# Designing a helical minibinder for an anti-sigma-factor antagonist

The target is an anti-sigma-factor antagonist from Rhodospirillales, or possibly one domain of it.

Target sequence: MECTSQAIGGDLIFTLSGRMTFKDHKQFRNVLQDVSKNVYQRAIFDLNRLEFIDSFGVGMLLIVKDAAETRSKSVVLRKPQGQVEHMVQIAKLAKLFTVE

Starting binder sequence: MSERSRRKIERSVARSREALAAAIQENGGGPELTPELKERVGAILYRAADDVEEALRGETGPDVDFLLRMARALRKAVRDIKAQ

This is the structural model for those sequences.
């Protein structure tokens, strides 16, 4: 998984690409640290170039969502495609995430 | 994390992925999950959390701590679904 971040206005935007699985947990700890410590209104996860996510990838996003909401910030998932869209759709229908 | 534990988690990931894909297909693109599918999704997530905790029993380290936190987040998601 590749992840880059950028702050634009009140949005902290994480752009994800490749495959997001439980094997990426070390890298995702850095994302969690950013969400827990940086200044923003919304944490945006741009999934447009993400090719794959598994149930533990969803679990890692849930950790980040909980951390942001503890600070009264929101998390938005943006533009899931293909297989990722299928996984995100269940989470959206279960009302676990806001999806744009 | 030990290699044996990693393999156990990988197998759990594959099972959870297949079960969730089946649940998506059963929903047929509908705008909301039925109560039955919500319960199935909850069971799949709860089982994934159980599998992680079992695979990591007795292990320590920052990798283990993060994955156990993930298991707790999955269980919280199940409670949130049930509270709907």
């Amino acid at each position: 998984m590749e992840c880059t971040s950028q702050a634009i206005g009140g949005d902290l935007i994480f752009t994800l690409s490749g495959r997001m699985t439980f094997k990426d947990h070390k890298q995702f700890r850095n994302v969690l640290q950013d969400v827990s410590k940086n200044v923003y209104q919304r944490a945006i996860f741009d999934l447009n170039r993400l090719e794959f996510i598994d149930s533990f990838g969803v679990g890692m996003l849930l950790i980040v969502k909980d951390a942001a909401e503890t600070r009264s910030k929101s998390v938005v998932l943006r533009k899931p495609q293909g297989q990722v869209e299928h996984m995100v759709q269940i989470a959206k229908l279960a009302k676990l995430f806001t999806v744009e | 994390m030990s290699e044996r534990s990693r393999r156990k988690i990988e197998r759990s990931v594959a099972r959870s992925r297949e079960a969730l894909a089946a649940a998506i297909q059963e929903n047929g693109g509908g705008p909301e999950l039925t109560p039955e599918l919500k319960e199935r999704v909850g069971a799949i997530l709860y089982r994934a959390a159980d599998d992680v905790e079992e695979a990591l029993r007795g292990e320590t380290g920052p990798d283990v701590d993060f994955l156990l936190r993930m298991a707790r987040a999955l269980r919280k998601a199940v409670r949130d679904i049930k509270a709907q």

The binder has 84 residues and three helices. Its site centers on a hydrophobic stretch of target helix running from F56 to I63. Target F22, H25 and R29 lie to one side, and I90, L93, A94 and L96 to the other. All structures and effects described here come from a computational model and remain unverified by experiment.

## Trial 1: R17->E + L74->V + K76->S

Binder R17, in helix 1, rests against target F52. In helix 3, L74 grazes target S55, G59 and L62, while K76 lies against target D66.

The combination is predicted to be harmless, but brings no gain and is not kept. E17 forms a salt bridge with target R19 yet sits near the like-charged D54. V74 remains marginal, and S76 loses steady contact. Gains and losses may cancel.

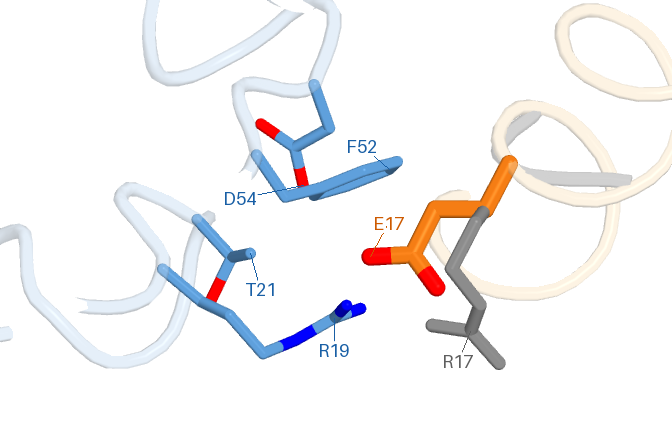
R17->E beside target R19, F52 and D54, with the old binder overlaid on the new pose, the old side chain gray, the new one orange and target residues blue. In every panel, a dashed line is a polar contact in that particular model; a bond that most other predictions lack is treated as absent in the text.

## Trial 2: D63->Y + R69->I + M70->R

All three positions are in binder helix 3. D63 touches target H25 and pairs with R29, R69 leans on target I63, and M70 covers target F56, G59 and I63.

Predicted affinity decreases sharply, and the model finds no reliable binding arrangement. Placing a charged arginine in the hydrophobic patch at binder position 70 is a plausible cause, though the changes cannot be separated.

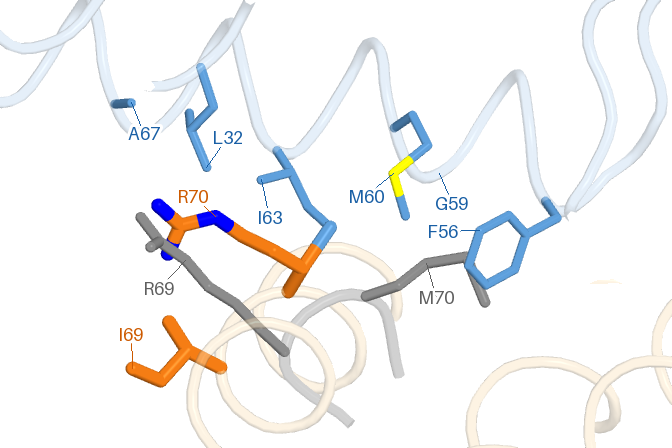
M70->R and R69->I near target L32, F56, G59, M60 and I63.

## Trial 3: I9->V + L33->V + F66->S

Binder I9 contacts target F22 and F56, and the loop residue L33 contacts target L93 and A94. Binder F66 nestles among target H25, F28, R29, M60 and I63.

This variant ranks far lower and cannot be placed with confidence. Every change removes nonpolar surface. Exchanging the aromatic ring for a small, polar serine probably costs most.

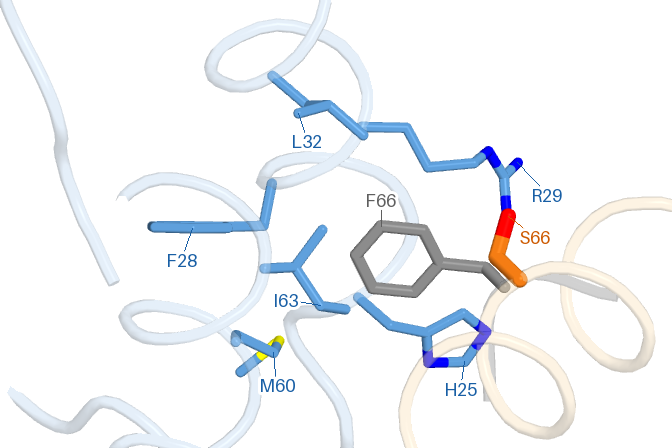
F66->S, overlaid on the earlier pose, among target H25, F28, R29, M60 and I63.

## Trial 4: D63->T

Binder D63, near the start of helix 3, lies against target H25 and makes a salt bridge with R29.

Predicted affinity increases greatly, making this the best design so far. T63 gives up the salt bridge and touches target F22. Elsewhere, binder E32 pairs with target K95, and binder D80 with target K65. A small, neutral side chain may be easier than a carboxylate to shield from water here, letting the whole interface settle better.

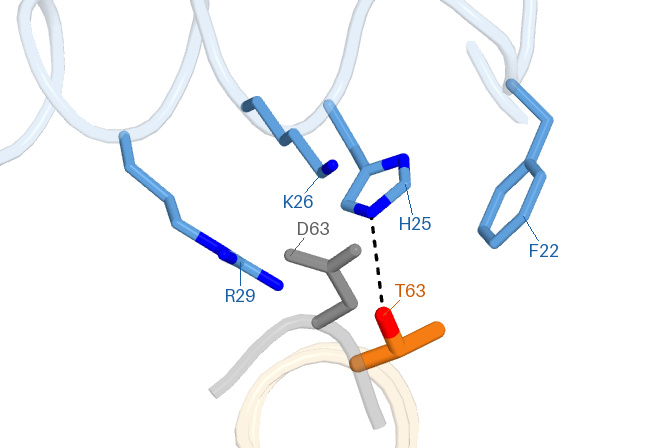
D63->T beside target F22, H25, K26 and R29.

## Trial 5: K76->R

Binder K76 now touches target D66 and forms a salt bridge with E69, close to the positively charged K65.

The change is computed to be highly unfavorable, leaving no dependable pose. Arginine preserves the charge, and the contacts do not explain so large a loss.

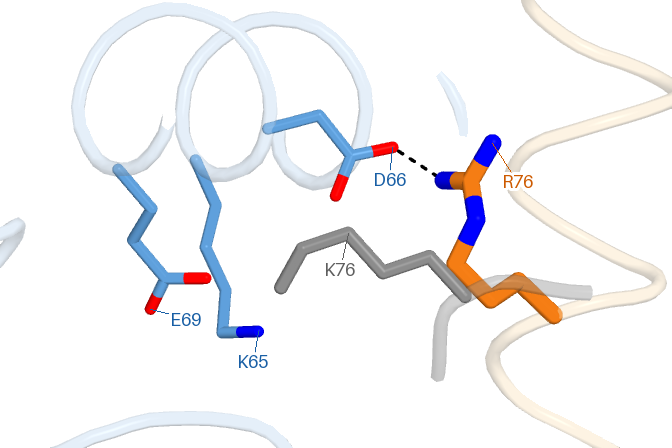
K76->R near target K65, D66 and E69.

## Trial 6: L33->K + T63->L + M70->H

Binder L33 lies against target I90, L93 and A94, and binder T63 against target F22. Binder M70 spans target F56, G59, M60 and I63.

These changes are expected to reduce affinity severely, and the model cannot settle on a complex. Lysine and histidine bring polar groups to nonpolar contacts, while leucine adds bulk at position 63. Any of them could be responsible.

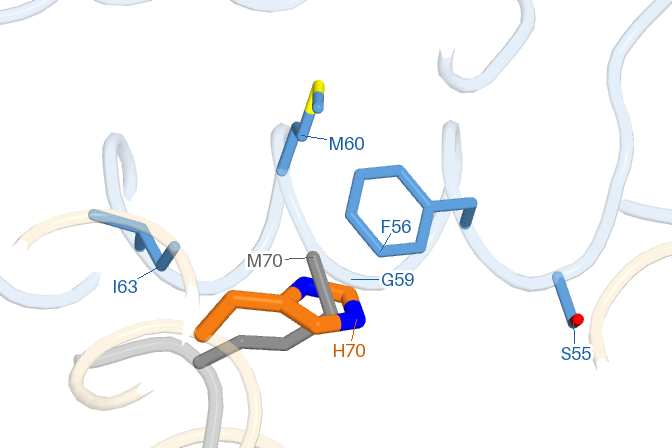
M70->H facing target F56, G59, M60 and I63.

## Trial 7: G30->A

Binder G30, in the loop after helix 1, only brushes target L93.

The change is predicted to be helpful and joins T63 in the best design so far. A30 is just as peripheral, although binder R17 now reaches target S55. Alanine allows fewer backbone conformations than glycine, so it may help by steadying the loop.

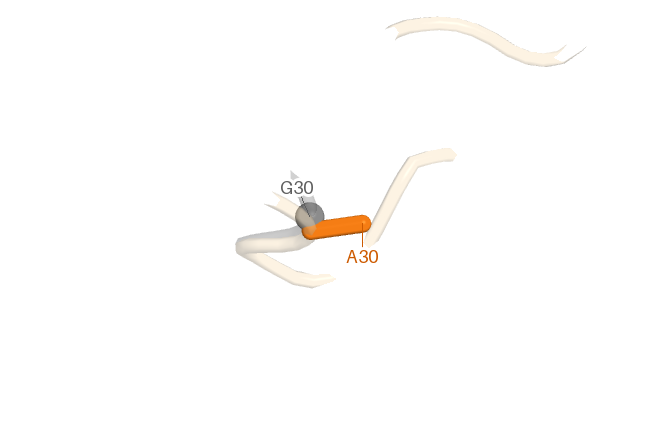
G30->A, with no target residue close enough to be drawn.

## Trial 8: S16->L + T63->D + K76->R

Binder S16, in helix 1, has no lasting target contact. Binder T63 touches target F22, and binder K76 pairs with target E69.

The design ranks much lower. L16 stays off the target. D63 hydrogen-bonds to target H25 and pairs with R29, while R76 pairs with target D66 and hydrogen-bonds to T70. These polar contacts may not repay the cost of shedding water, and the link from binder E32 to target K95 is lost.

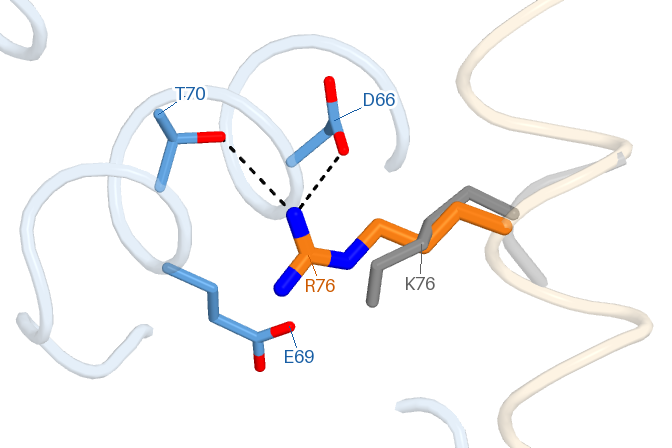
K76->R beside target D66, E69 and T70.

## Trial 9: P62->E

Binder P62, at the beginning of helix 3, makes only glancing contact with target R29.

The substitution is predicted to be very harmful, and no convincing pose emerges despite the opposite charge nearby. Proline often suits the first turn of a helix, so its value may lie in shaping the binder.

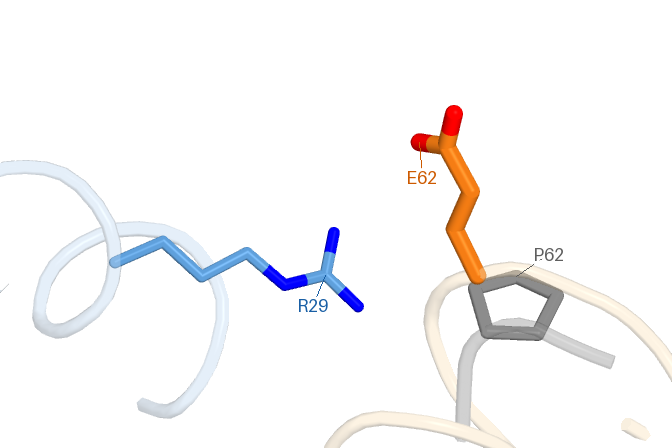
P62->E near target R29.

## Trial 10: E32->Q + L33->M + Q84->P

Binder E32 forms a salt bridge with target K95, and its neighbor L33 contacts target I90, L93 and A94. The terminal Q84 touches target K95 and hydrogen-bonds to the backbone of A94.

Predicted affinity decreases steeply, and the binder shifts. Q32 and P84 have no steady partners, while M33 moves to target Q89, I90 and K92. Removing the charge and the hydrogen bond together probably loosens this edge of the interface.

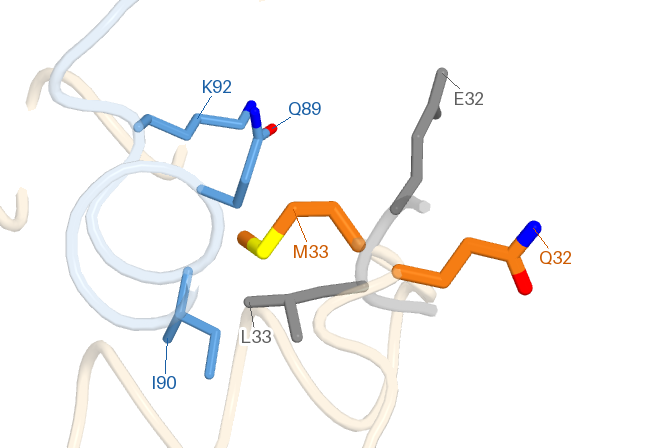
L33->M and E32->Q near target Q89, I90 and K92, with the old binder overlaid on the new pose.

## Trial 11: R17->H

Binder R17 now lies against target S55 and M87.

The variant ranks about level, so arginine stays. H17 touches target D54 and M87 and makes hydrogen bonds with S55 involving the backbone. Meanwhile, binder L20 leaves target I90. Position 17 appears to tolerate different polar side chains.

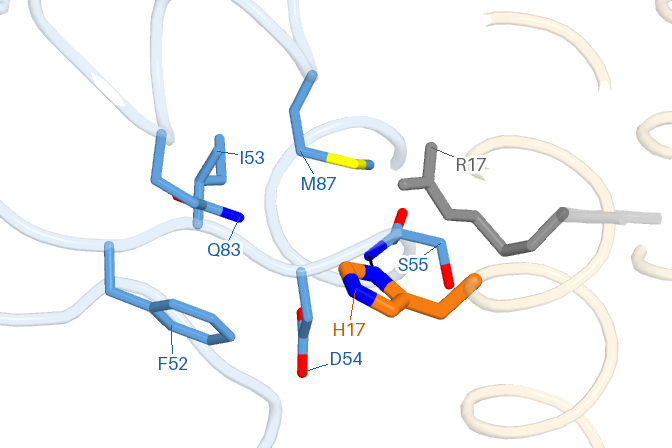
R17->H near target D54, S55 and M87.

## Trial 12: K76->R

This change is now made in the design carrying A30, where binder K76 pairs with target E69 near K65.

It is expected to reduce affinity greatly. R76 forms salt bridges with target D66 and E69, but binder M70 loses target M60 and binder R17 loses target S55. The larger charged group may fit its partners at the expense of packing elsewhere in this pose.

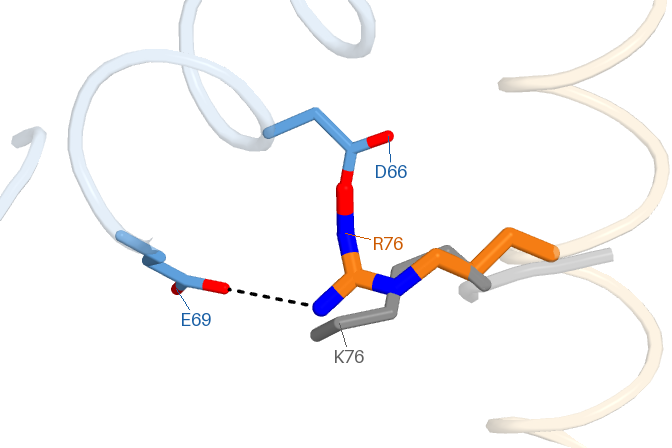
K76->R beside target D66 and E69.

## Trial 13: T63->D

Binder T63, which touches target F22, returns to its starting identity.

The reversal is computed to be strongly unfavorable. D63 regains the salt bridge with target R29 and contacts H25 and K26, but binder L20 loses target I90 and binder E32 loses target K95. Together with trial 4, this supports threonine over aspartate, even beside a positive charge.

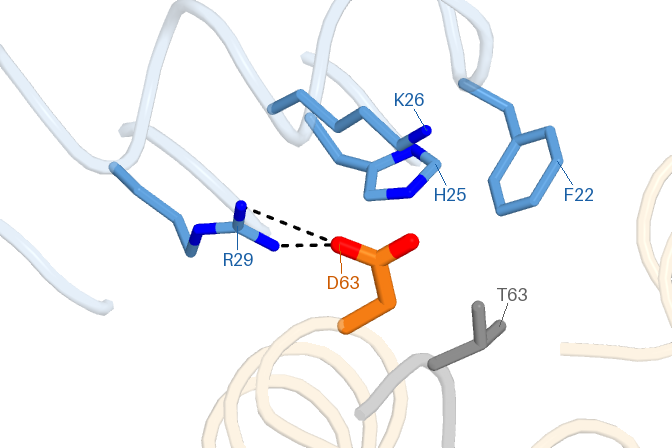
T63->D beside target F22, H25, K26 and R29.

## Trial 14: M70->I

Binder M70 sits centrally, over target F56, G59, M60 and I63.

This design ranks far lower, although I70 touches the same residues. Hydrophobicity alone seems insufficient. Flexible, unbranched methionine may follow the surface left open by target G59 better than isoleucine, which branches close to the backbone.

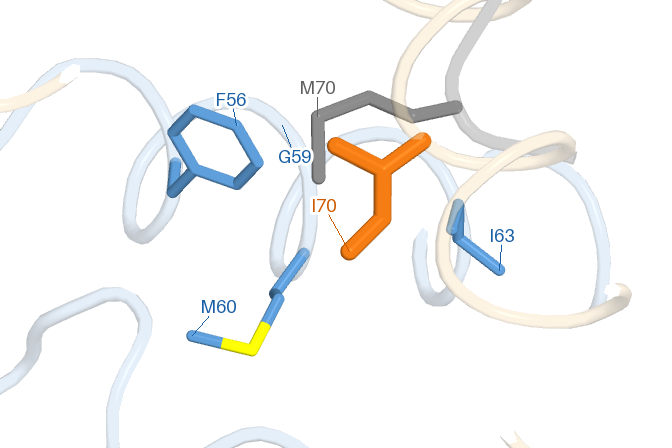
M70->I over target F56, G59, M60 and I63.

## Trial 15: L20->K

Binder L20, in helix 1, makes a nonpolar contact with target I90.

Predicted affinity decreases drastically, with no trustworthy complex. Lysine probably carries an unpaired charge into a hydrophobic contact, and may also disturb the binder's own packing.

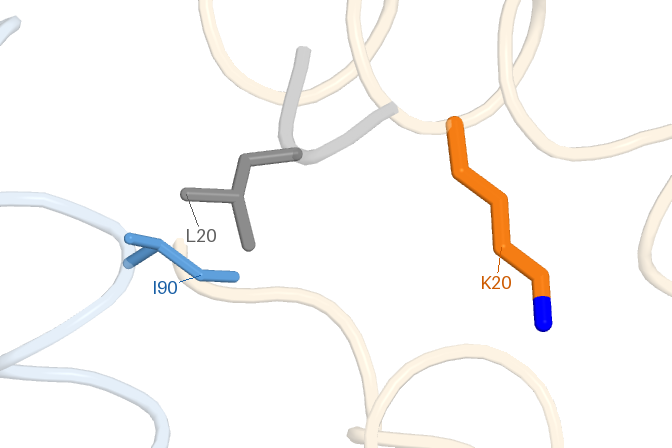
L20->K, overlaid on the earlier pose, beside target I90.

## Trial 16: S16->L + N27->L + K76->R

Binder S16 makes no steady target contact, and N27, late in helix 1, just reaches target L93. Binder K76 pairs with target E69.

The combination is expected to enhance affinity and is kept. The binder shifts, and L27 settles against target A91 and K92, with a backbone hydrogen bond to K92. L16 merely grazes target F56. R76 pairs with target D66 and E69 and hydrogen-bonds to T70.

Since K76->R alone is predicted to be harmful, its effect may depend on the pose. N27->L is the only change not seen earlier and could anchor the new arrangement, but no variant isolates it.

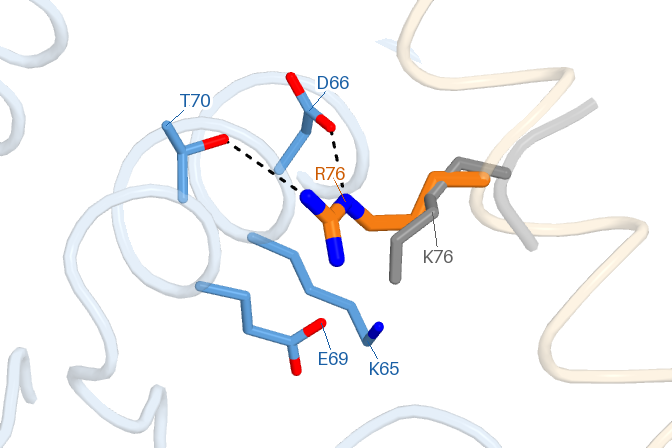
K76->R among target K65, D66, E69 and T70.

## The resulting design

The best design overall carries S16->L + N27->L + G30->A + D63->T + K76->R. It ranks far higher than the start, and its interface is modelled with confidence.

Final binder sequence: MSERSRRKIERSVARLREALAAAIQELGGAPELTPELKERVGAILYRAADDVEEALRGETGPTVDFLLRMARALRRAVRDIKAQ

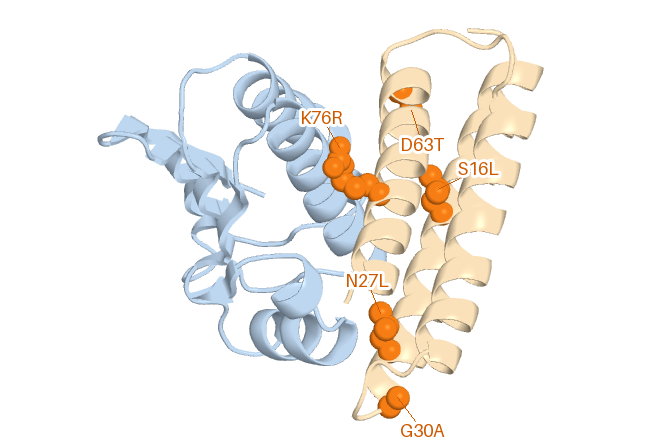
The whole final complex, with the target pale blue, the binder pale orange and side chains that differ from the start as orange spheres.

## What this target wants from a binder

The predictions favor a hydrophobic center on binder helix 3. Aromatic F66 fits among target H25, F28, R29, L32, M60 and I63, while flexible M70 covers target F56, G59, M60 and I63. Helix 1 adds nonpolar side chains, with L20 over target S55 and G59, I24 against target V58, M87 and I90, and L27 against target A91 and K92.

Nearby, the model prefers small, neutral threonine at binder position 63, which finally hydrogen-bonds to target R29. It also favors proline at 62 and alanine at 30, probably for backbone shape. At the rim, binder R72 and R76 meet target D66, binder D80 meets target K65, and binder Q84 holds the backbone of target K95. Arginine at 76 is favored only in company with L16 and L27.

The predictions argue against lysine at binder position 20, glutamate at 62, aspartate at 63 and isoleucine at 70. Less directly, they discourage polar replacements at 66 and 70. An added salt bridge appears worthwhile only when the surrounding hydrophobic fit is preserved.